The starting design is a helical minibinder of 82 residues, modelled against the bacterial addiction module antitoxin RelB.

Target: MAVTFTVRYHSKVVADDIPALSPTWKERVRGAVESKLTLTPENYGKPLRQSLHGYRKLRVGDYRVVFRIERETVYVLAILHRSVVYKKAEERVKGKTF

Starting design: SIEEENDRLMKRFVSVFLEALEEGRLSERARERLYDFVDEIFEAPPEDEEERERMIREEMAYMNDFLDFIESGEADFAFQDQ

Computed backbone of the complex, before any changes:
């Protein structure tokens, strides 16, 4: 592997999303981020449209990891249940930065 | 444009869907299908212009059917298809 990607988290991911996860879900999400997004993030996730254009989503059970790739950094915008992730991600894109 | 119309419809659809969820107006089966549909409509469409337009129009038709269902006052029955 020639390149390892740095992962950066939106402030609300750190303050809200991760703390709200059960220990089991924290481990599953962390495992998915480490195994998929730090090495070949461009091979994972489905591209999103419209207000979330430029972002991708990774499915982890009932949760979605919304992220974008810029150079050698993965920016995680949201780690939320599929019921609320898109609405909250759209709000975060309009709001404050990482 | 069709994309602008789709964007406005998606926002209204999601708002009404979330409200219906909170009010308990959707069966479990309807919720699961609508969750899957929401995942789909936020995914980037095909690059082929004809296929993209057809898919977007089909998605808009489904959203309009849901909105008509909710606005009709027949709220207690499960949204049946696709």
């Amino acid at each position: 592997m020639a390149v390892t990607f740095t992962v950066r988290y939106h402030s609300k991911v750190v303050a809200d999303d991760i703390p709200a996860l059960s220990p089991t879900w924290k481990e599953r999400v962390r495992g998915a981020v480490e195994s998929k997004l730090t090495l070949t993030p461009e091979n994972y996730g489905k591209p999103l449209r419209q207000s979330l254009h430029g972002y991708r989503k990774l499915r982890v059970g009932d949760y979605r990891v919304v992220f974008r790739i810029e150079r050698e950094t993965v920016y995680v915008l949201a780690i939320l249940h599929r019921s609320v992730v898109y609405k909250k991600a759209e709000e975060r894109v309009k709001g404050k930065t990482f | 444009s069709i994309e602008e119309e789709n964007d406005r419809l998606m926002k209204r659809f999601v708002s009404v869907f979330l409200e219906a969820l909170e009010e308990g107006r959707l069966s479990e089966r309807a919720r699961e299908r609508l969750y899957d549909f929401v995942d789909e409509i936020f995914e980037a469409p095909p690059e082929d212009e004809e296929e993209r337009e057809r898919m977007i129009r089909e998605e808009m038709a489904y959203m309009n059917d849901f909105l008509d269902f909710i606005e009709s006052g027949e709220a207690d029955f499960a949204f049946q298809d696709q």

The binder's second helix and the loop after it lie against a positively charged face of the target, which includes K57, R64, R82 and a loop around R49. The first and third helices add contacts alongside. All structures and changes in binding here are predictions, not measurements. Each mutant is built on the best design so far, the template, and compared with it.

## N6D and D39E

The binder's N6 hydrogen-bonds to the target's Q50, while D39 forms salt bridges with K57, R59 and R64 and a hydrogen bond with Y86. Is the N6D, D39E mutant predicted to bind less well than the template?

Yes, less well, and its placement is uncertain. Glutamate keeps the charge but may be too long for this network, though N6D could also be responsible.

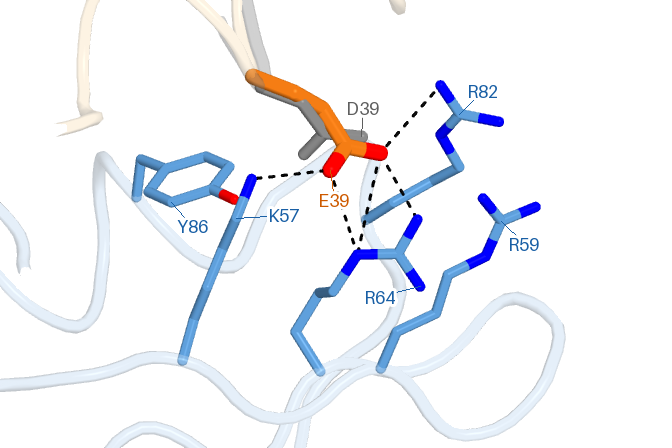
D39E beside the target's K57, R59, R64 and Y86, with the old side chain gray, the new one orange and target residues blue. Here and below, any dashes link polar atoms that lie close in one sampled model; only those that persist from model to model count as bonds in the text.

## V38F and I41D

In the second helix, V38 rests against the target's Y86, and the backbone of I41 hydrogen-bonds to R49. How does the V38F, I41D mutant compare with the template in predicted affinity?

It falls far short, with no reliable binding arrangement. Phenylalanine may crowd Y86, or aspartate may destabilize the helix.

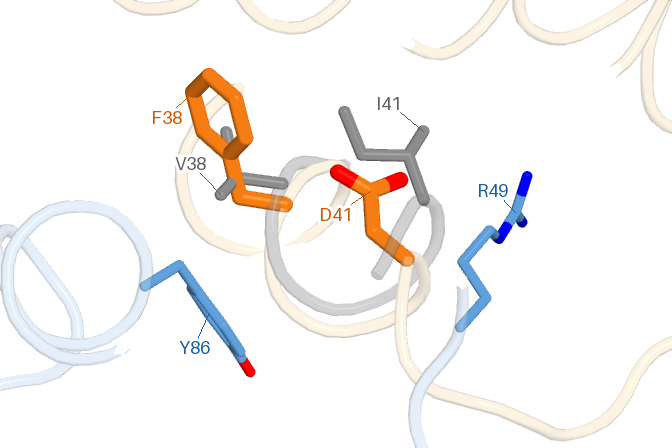
V38F and I41D laid onto the earlier design's pose, near the target's Y86 and R49.

## F42Y

F42 ends the second helix, pairing backbone to backbone with the target's R49 and pressing its ring against Y86 and E90. Could F42Y cost the binder some of its grip?

No, the predicted grip tightens. Tyrosine keeps those contacts, reaches the target's L52 and hydrogen-bonds to E90. The added hydroxyl probably helps because it finds a partner without disturbing the ring's packing. F42Y joins the template.

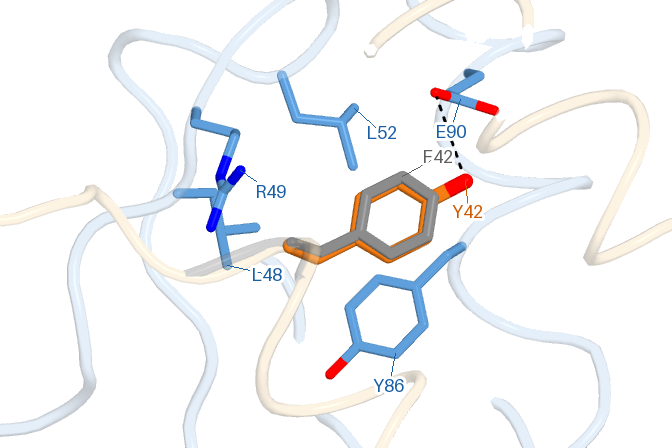
F42Y among the target's R49, L52, Y86 and E90.

## Y42L

Y42 now touches the target's R49, L52, Y86 and E90. Does Y42L cost us anything in predicted binding?

Yes, a great deal, and the binder has no dependable placement. Leucine is hydrophobic but lacks both the flat ring and the hydroxyl, so it probably cannot span this site.

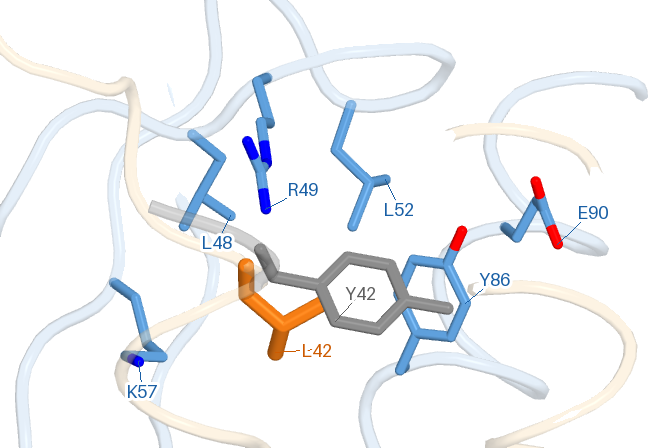
Y42L with the target's L52, Y86 and E90.

## D39N and Y42F

D39 pairs with the target's K57, R59 and R64, and Y42 hydrogen-bonds to E90. Is the D39N, Y42F mutant expected to bind more weakly?

Yes, far more weakly, and its position is unresolved. Y42F merely restores the original residue, so this is the starting design plus D39N. That points to the missing negative charge as the likely reason the binder no longer settles.

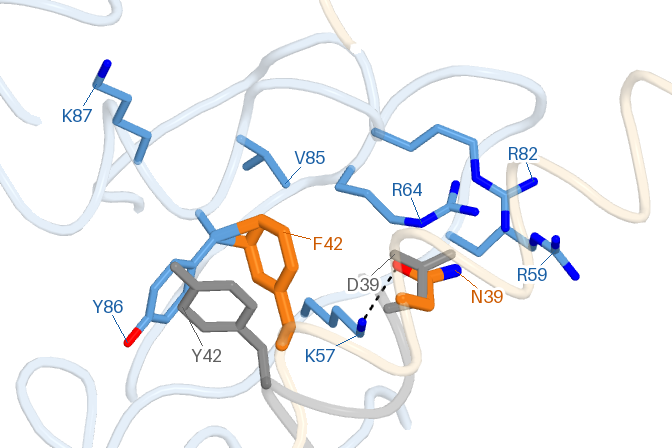
D39N and Y42F near the target's K57, R59, R64 and Y86.

## E40F and Y42V

The binder's E40 only grazes the target's R49, whereas Y42 lies against L52, Y86 and E90. Where does the E40F, Y42V mutant stand in predicted affinity?

Far below the template, without a trustworthy pose. Valine probably leaves the ring's site underfilled, as leucine seems to, but E40F may add to the damage.

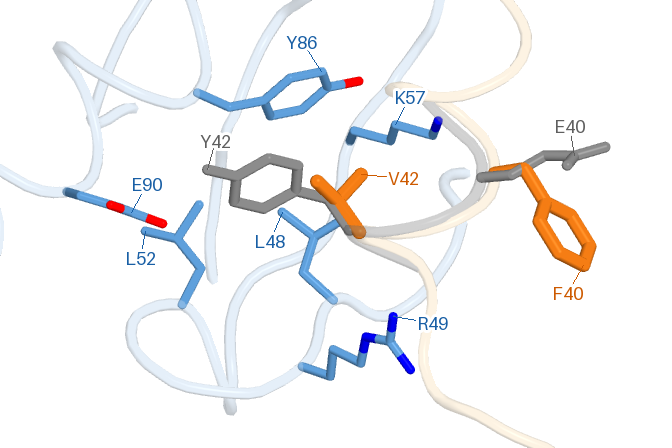
E40F and Y42V near the target's R49, L52, Y86 and E90.

## A44L

A44, in the loop after the second helix, touches the target's P47 and shares a backbone hydrogen bond with it. Could A44L loosen the grip?

No, the predicted grip stays about as before. Leucine keeps the bond and also touches R49, while the binder's E43 loses its backbone bond to R49. The gain and loss may cancel, and the template keeps alanine.

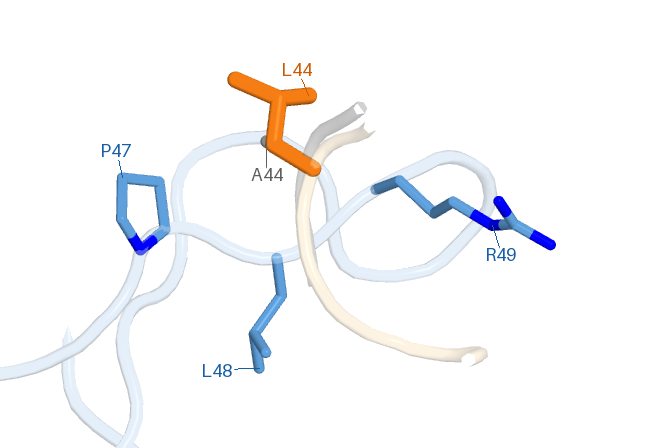
A44L beside the target's P47 and R49.

## E43Y and E59W

The binder's E43 leans on the target's K46, bonds through its backbone to R49 and forms a salt bridge with K57. In the third helix, E59 pairs with R49. Do E43Y and E59W cost any binding?

Yes, the predicted loss is large, and no clear pose emerges. Both mutations put a bulky ring where an acid met a positive charge, so either could be at fault.

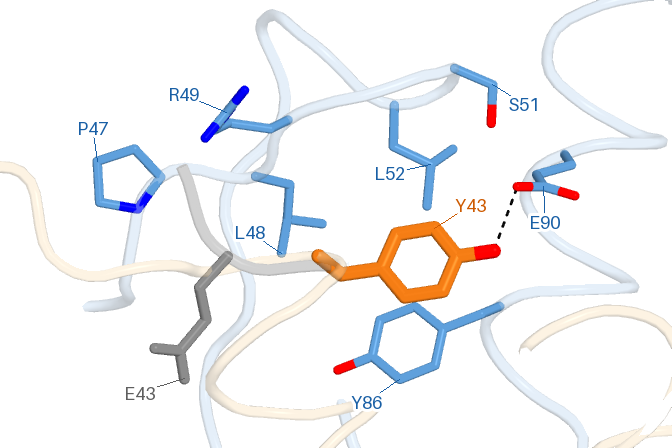
E43Y with the target's P47, L48 and R49.

## S15D and Y35L

S15, in the first helix, lightly brushes the target's K87, and Y35 lies against R82 and S83. Is the S15D, Y35L mutant predicted to bind less well?

No, it binds better in the model. D15 gains a salt bridge with K87, while L35 keeps the old contacts with a smaller side chain. Charge pairing and an easier fit are both plausible reasons. Both mutations enter the template.

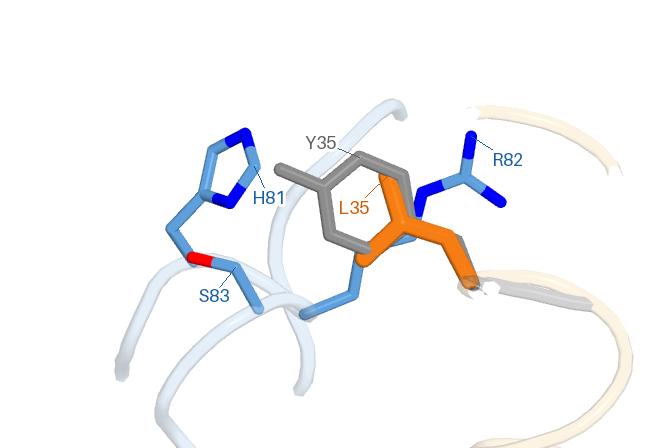
Y35L beside the target's H81, R82 and S83.

## R31Q and I41S

The binder's R31 just reaches the target's H81, and I41 bonds to R49 through its backbone. How does predicted affinity compare after R31Q and I41S?

It falls short of the template's. S41 keeps its bond, but Q31 has no lasting contact and E43 loses its backbone bond to R49. Isoleucine may help hold the helix end in shape, although R31Q could contribute to the loss.

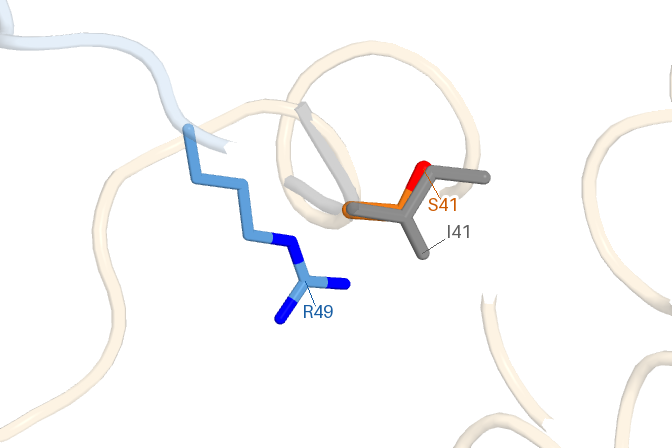
I41S next to the target's R49.

## L35Q and P45E

L35 sits against the target's R82 and S83, and the loop residue P45 starts out against R49. Could L35Q and P45E weaken the grip?

Yes, the predicted grip loosens sharply, and the pose becomes doubtful. Glutamine may pack poorly where leucine fits, or losing proline may leave the loop too flexible.

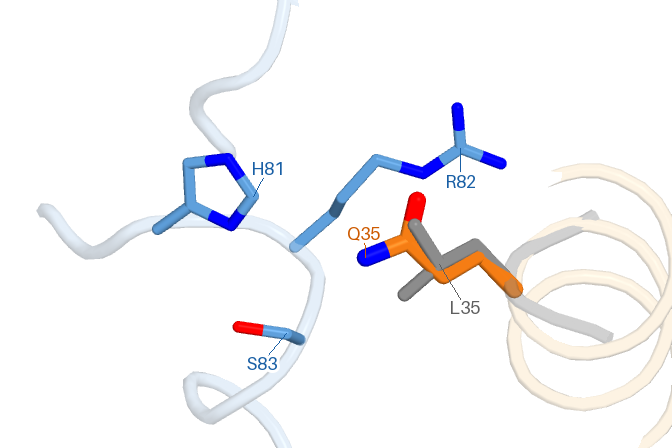
L35Q near the target's H81, R82 and S83.

## L21N and R31Y

The binder's L21 and R31 make only glancing contact with the target's S83 and H81, respectively. Do L21N and R31Y cost us anything?

No, predicted binding holds about level. N21 has no steady partner, Y31 skims S83, and the binder's M10 comes to rest on R49. Both mutated positions seem peripheral, and neither mutation is kept.

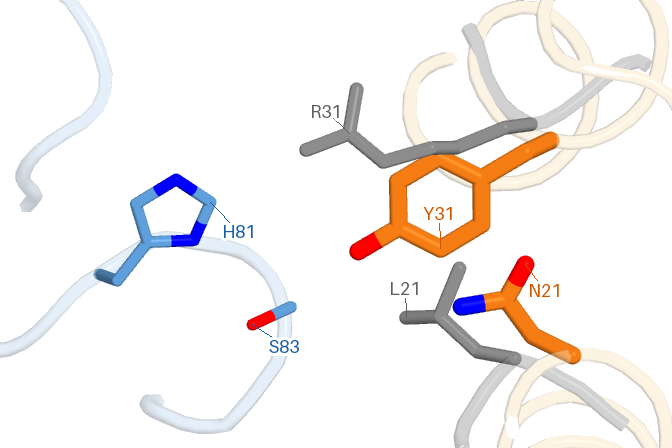
L21N and R31Y near the target's H81 and S83.

## E32Y and V38L

E32 starts out in a salt bridge with the target's R82, and V38 touches Y86. Is the E32Y, V38L mutant expected to bind less well?

No, it is predicted to bind better. Y32 makes no lasting target contact, but L38 reaches S83 as well as Y86, and the binder's V14 settles against K87. Fuller packing by leucine is a plausible explanation, though it is not tested alone. The template takes both.

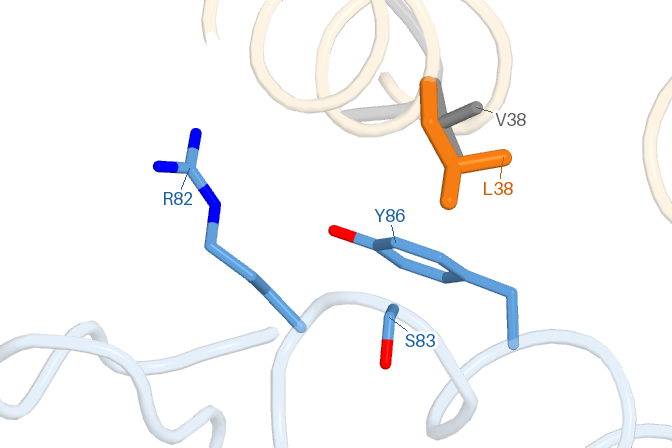
V38L with the target's R82, S83 and Y86.

## L35F

L35 still lies against the target's R82 and S83. How does the L35F mutant measure up in predicted affinity?

It falls short of the template. The ring adds contact with H81, but the binder's L18 loses its contact with S83. Extra bulk here probably displaces neighboring packing, so touching more residues need not help.

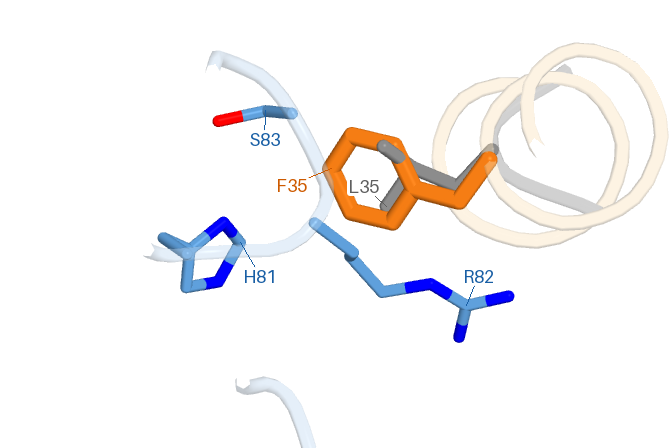
L35F against the target's H81, R82 and S83.

## M10K and A44E

The binder's M10 now only brushes the target's Q50, and A44 holds P47 through packing and a backbone bond. Could M10K and A44E cost some grip?

No, the modelled grip is about unchanged. K10 hydrogen-bonds to Q50, and E44 keeps alanine's contacts. Position 44 probably tolerates different side chains because its hydrogen bond uses the backbone. The template stays as it is.

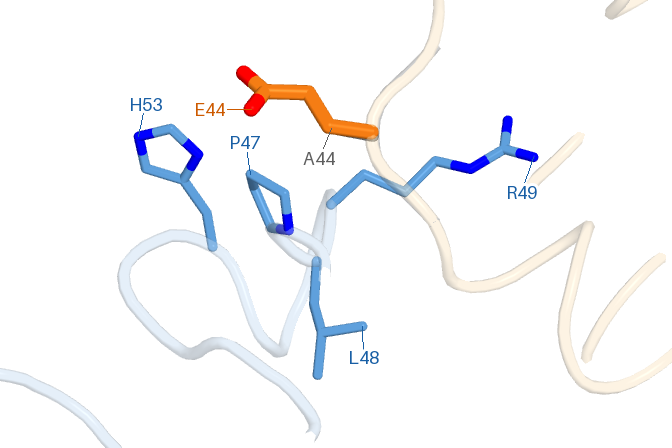
A44E beside the target's P47 and R49.

## I41W and E43Y

I41 and E43 both bond to the target's R49 through their backbones, and E43 also touches K46 and pairs with K57. Do I41W and E43Y carry a cost in binding?

Yes, some predicted binding is lost. W41 adds packing on R49 and Y43 on L48, but the K57 salt bridge disappears. The binder's N6 also lets go of Q50, and L38 of S83. The rings apparently do not repay these losses.

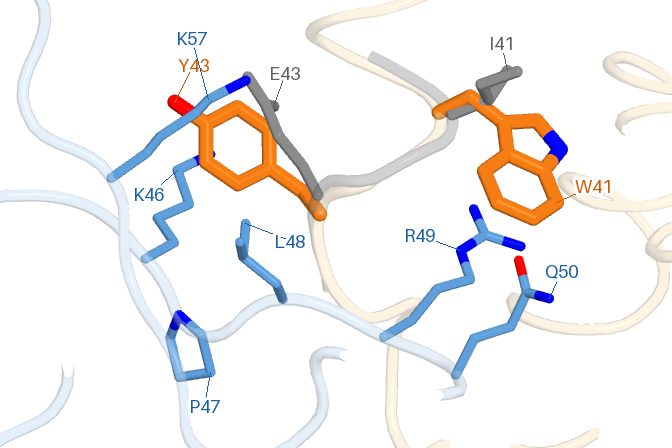
I41W and E43Y among the target's K46, L48, R49 and K57.

## D7T and I56Y

The binder's D7 sits near the like charge of the target's E90, and I56, in the third helix, grazes R49. Is the D7T, I56Y mutant predicted to bind less well?

No, about as well. T7 removes the repulsion and hydrogen-bonds to Q50, but N6 loses its own bond to Q50 and V14 leaves K87. Y56 still only grazes R49. The exchanges seem to balance, and neither mutation is kept.

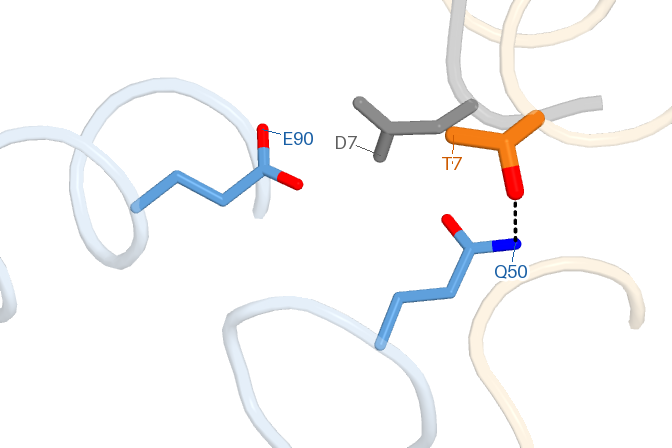
D7T with the target's Q50 and E90.

## What this target wants

The best design carries S15D, E32Y, Y35L, V38L and F42Y. It is predicted to bind far better than the starting design, and its modelled interface is a confident one.

Final design: SIEEENDRLMKRFVDVFLEALEEGRLSERARYRLLDFLDEIYEAPPEDEEERERMIREEMAYMNDFLDFIESGEADFAFQDQ

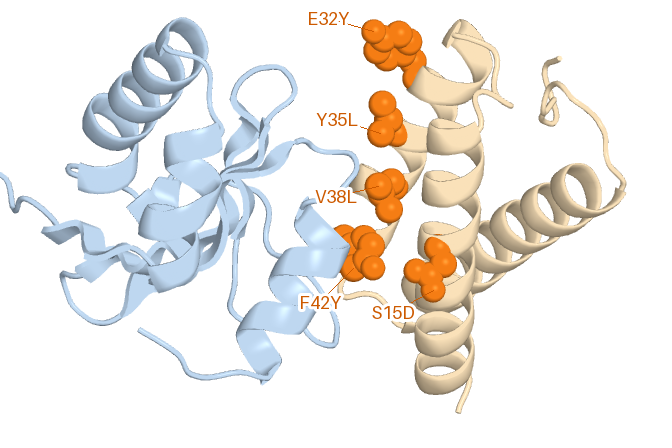
The final complex, with the target pale blue, the binder pale orange and side chains that differ from the start as orange spheres.

The predictions favor an interface centered on binder positions 39 and 42. Position 39 suits aspartate, which in the final model pairs with the target's K57, R64 and R82. Position 42 suits tyrosine, with its ring against L52 and Y86 and its hydroxyl bonded to E90.

Around these, the models favor leucine at binder positions 35 and 38, and acids at 15, 36, 43 and 59, facing the target's K87, R82, K57 and R49, respectively. Most of these preferences rest on paired mutations, and that at 36 on a modelled contact alone. Binder residues 41 to 44 hold the target's P47 and R49 through backbone bonds, with isoleucine the safest choice at 41 and room for variety at 44.

The predictions argue against a nonaromatic residue at 42, a neutral one at 39 and phenylalanine at 35. Less firmly, they discourage glutamate at 39, glutamine at 35, a ring at 38, and trading the acids at 43 and 59 for bulk.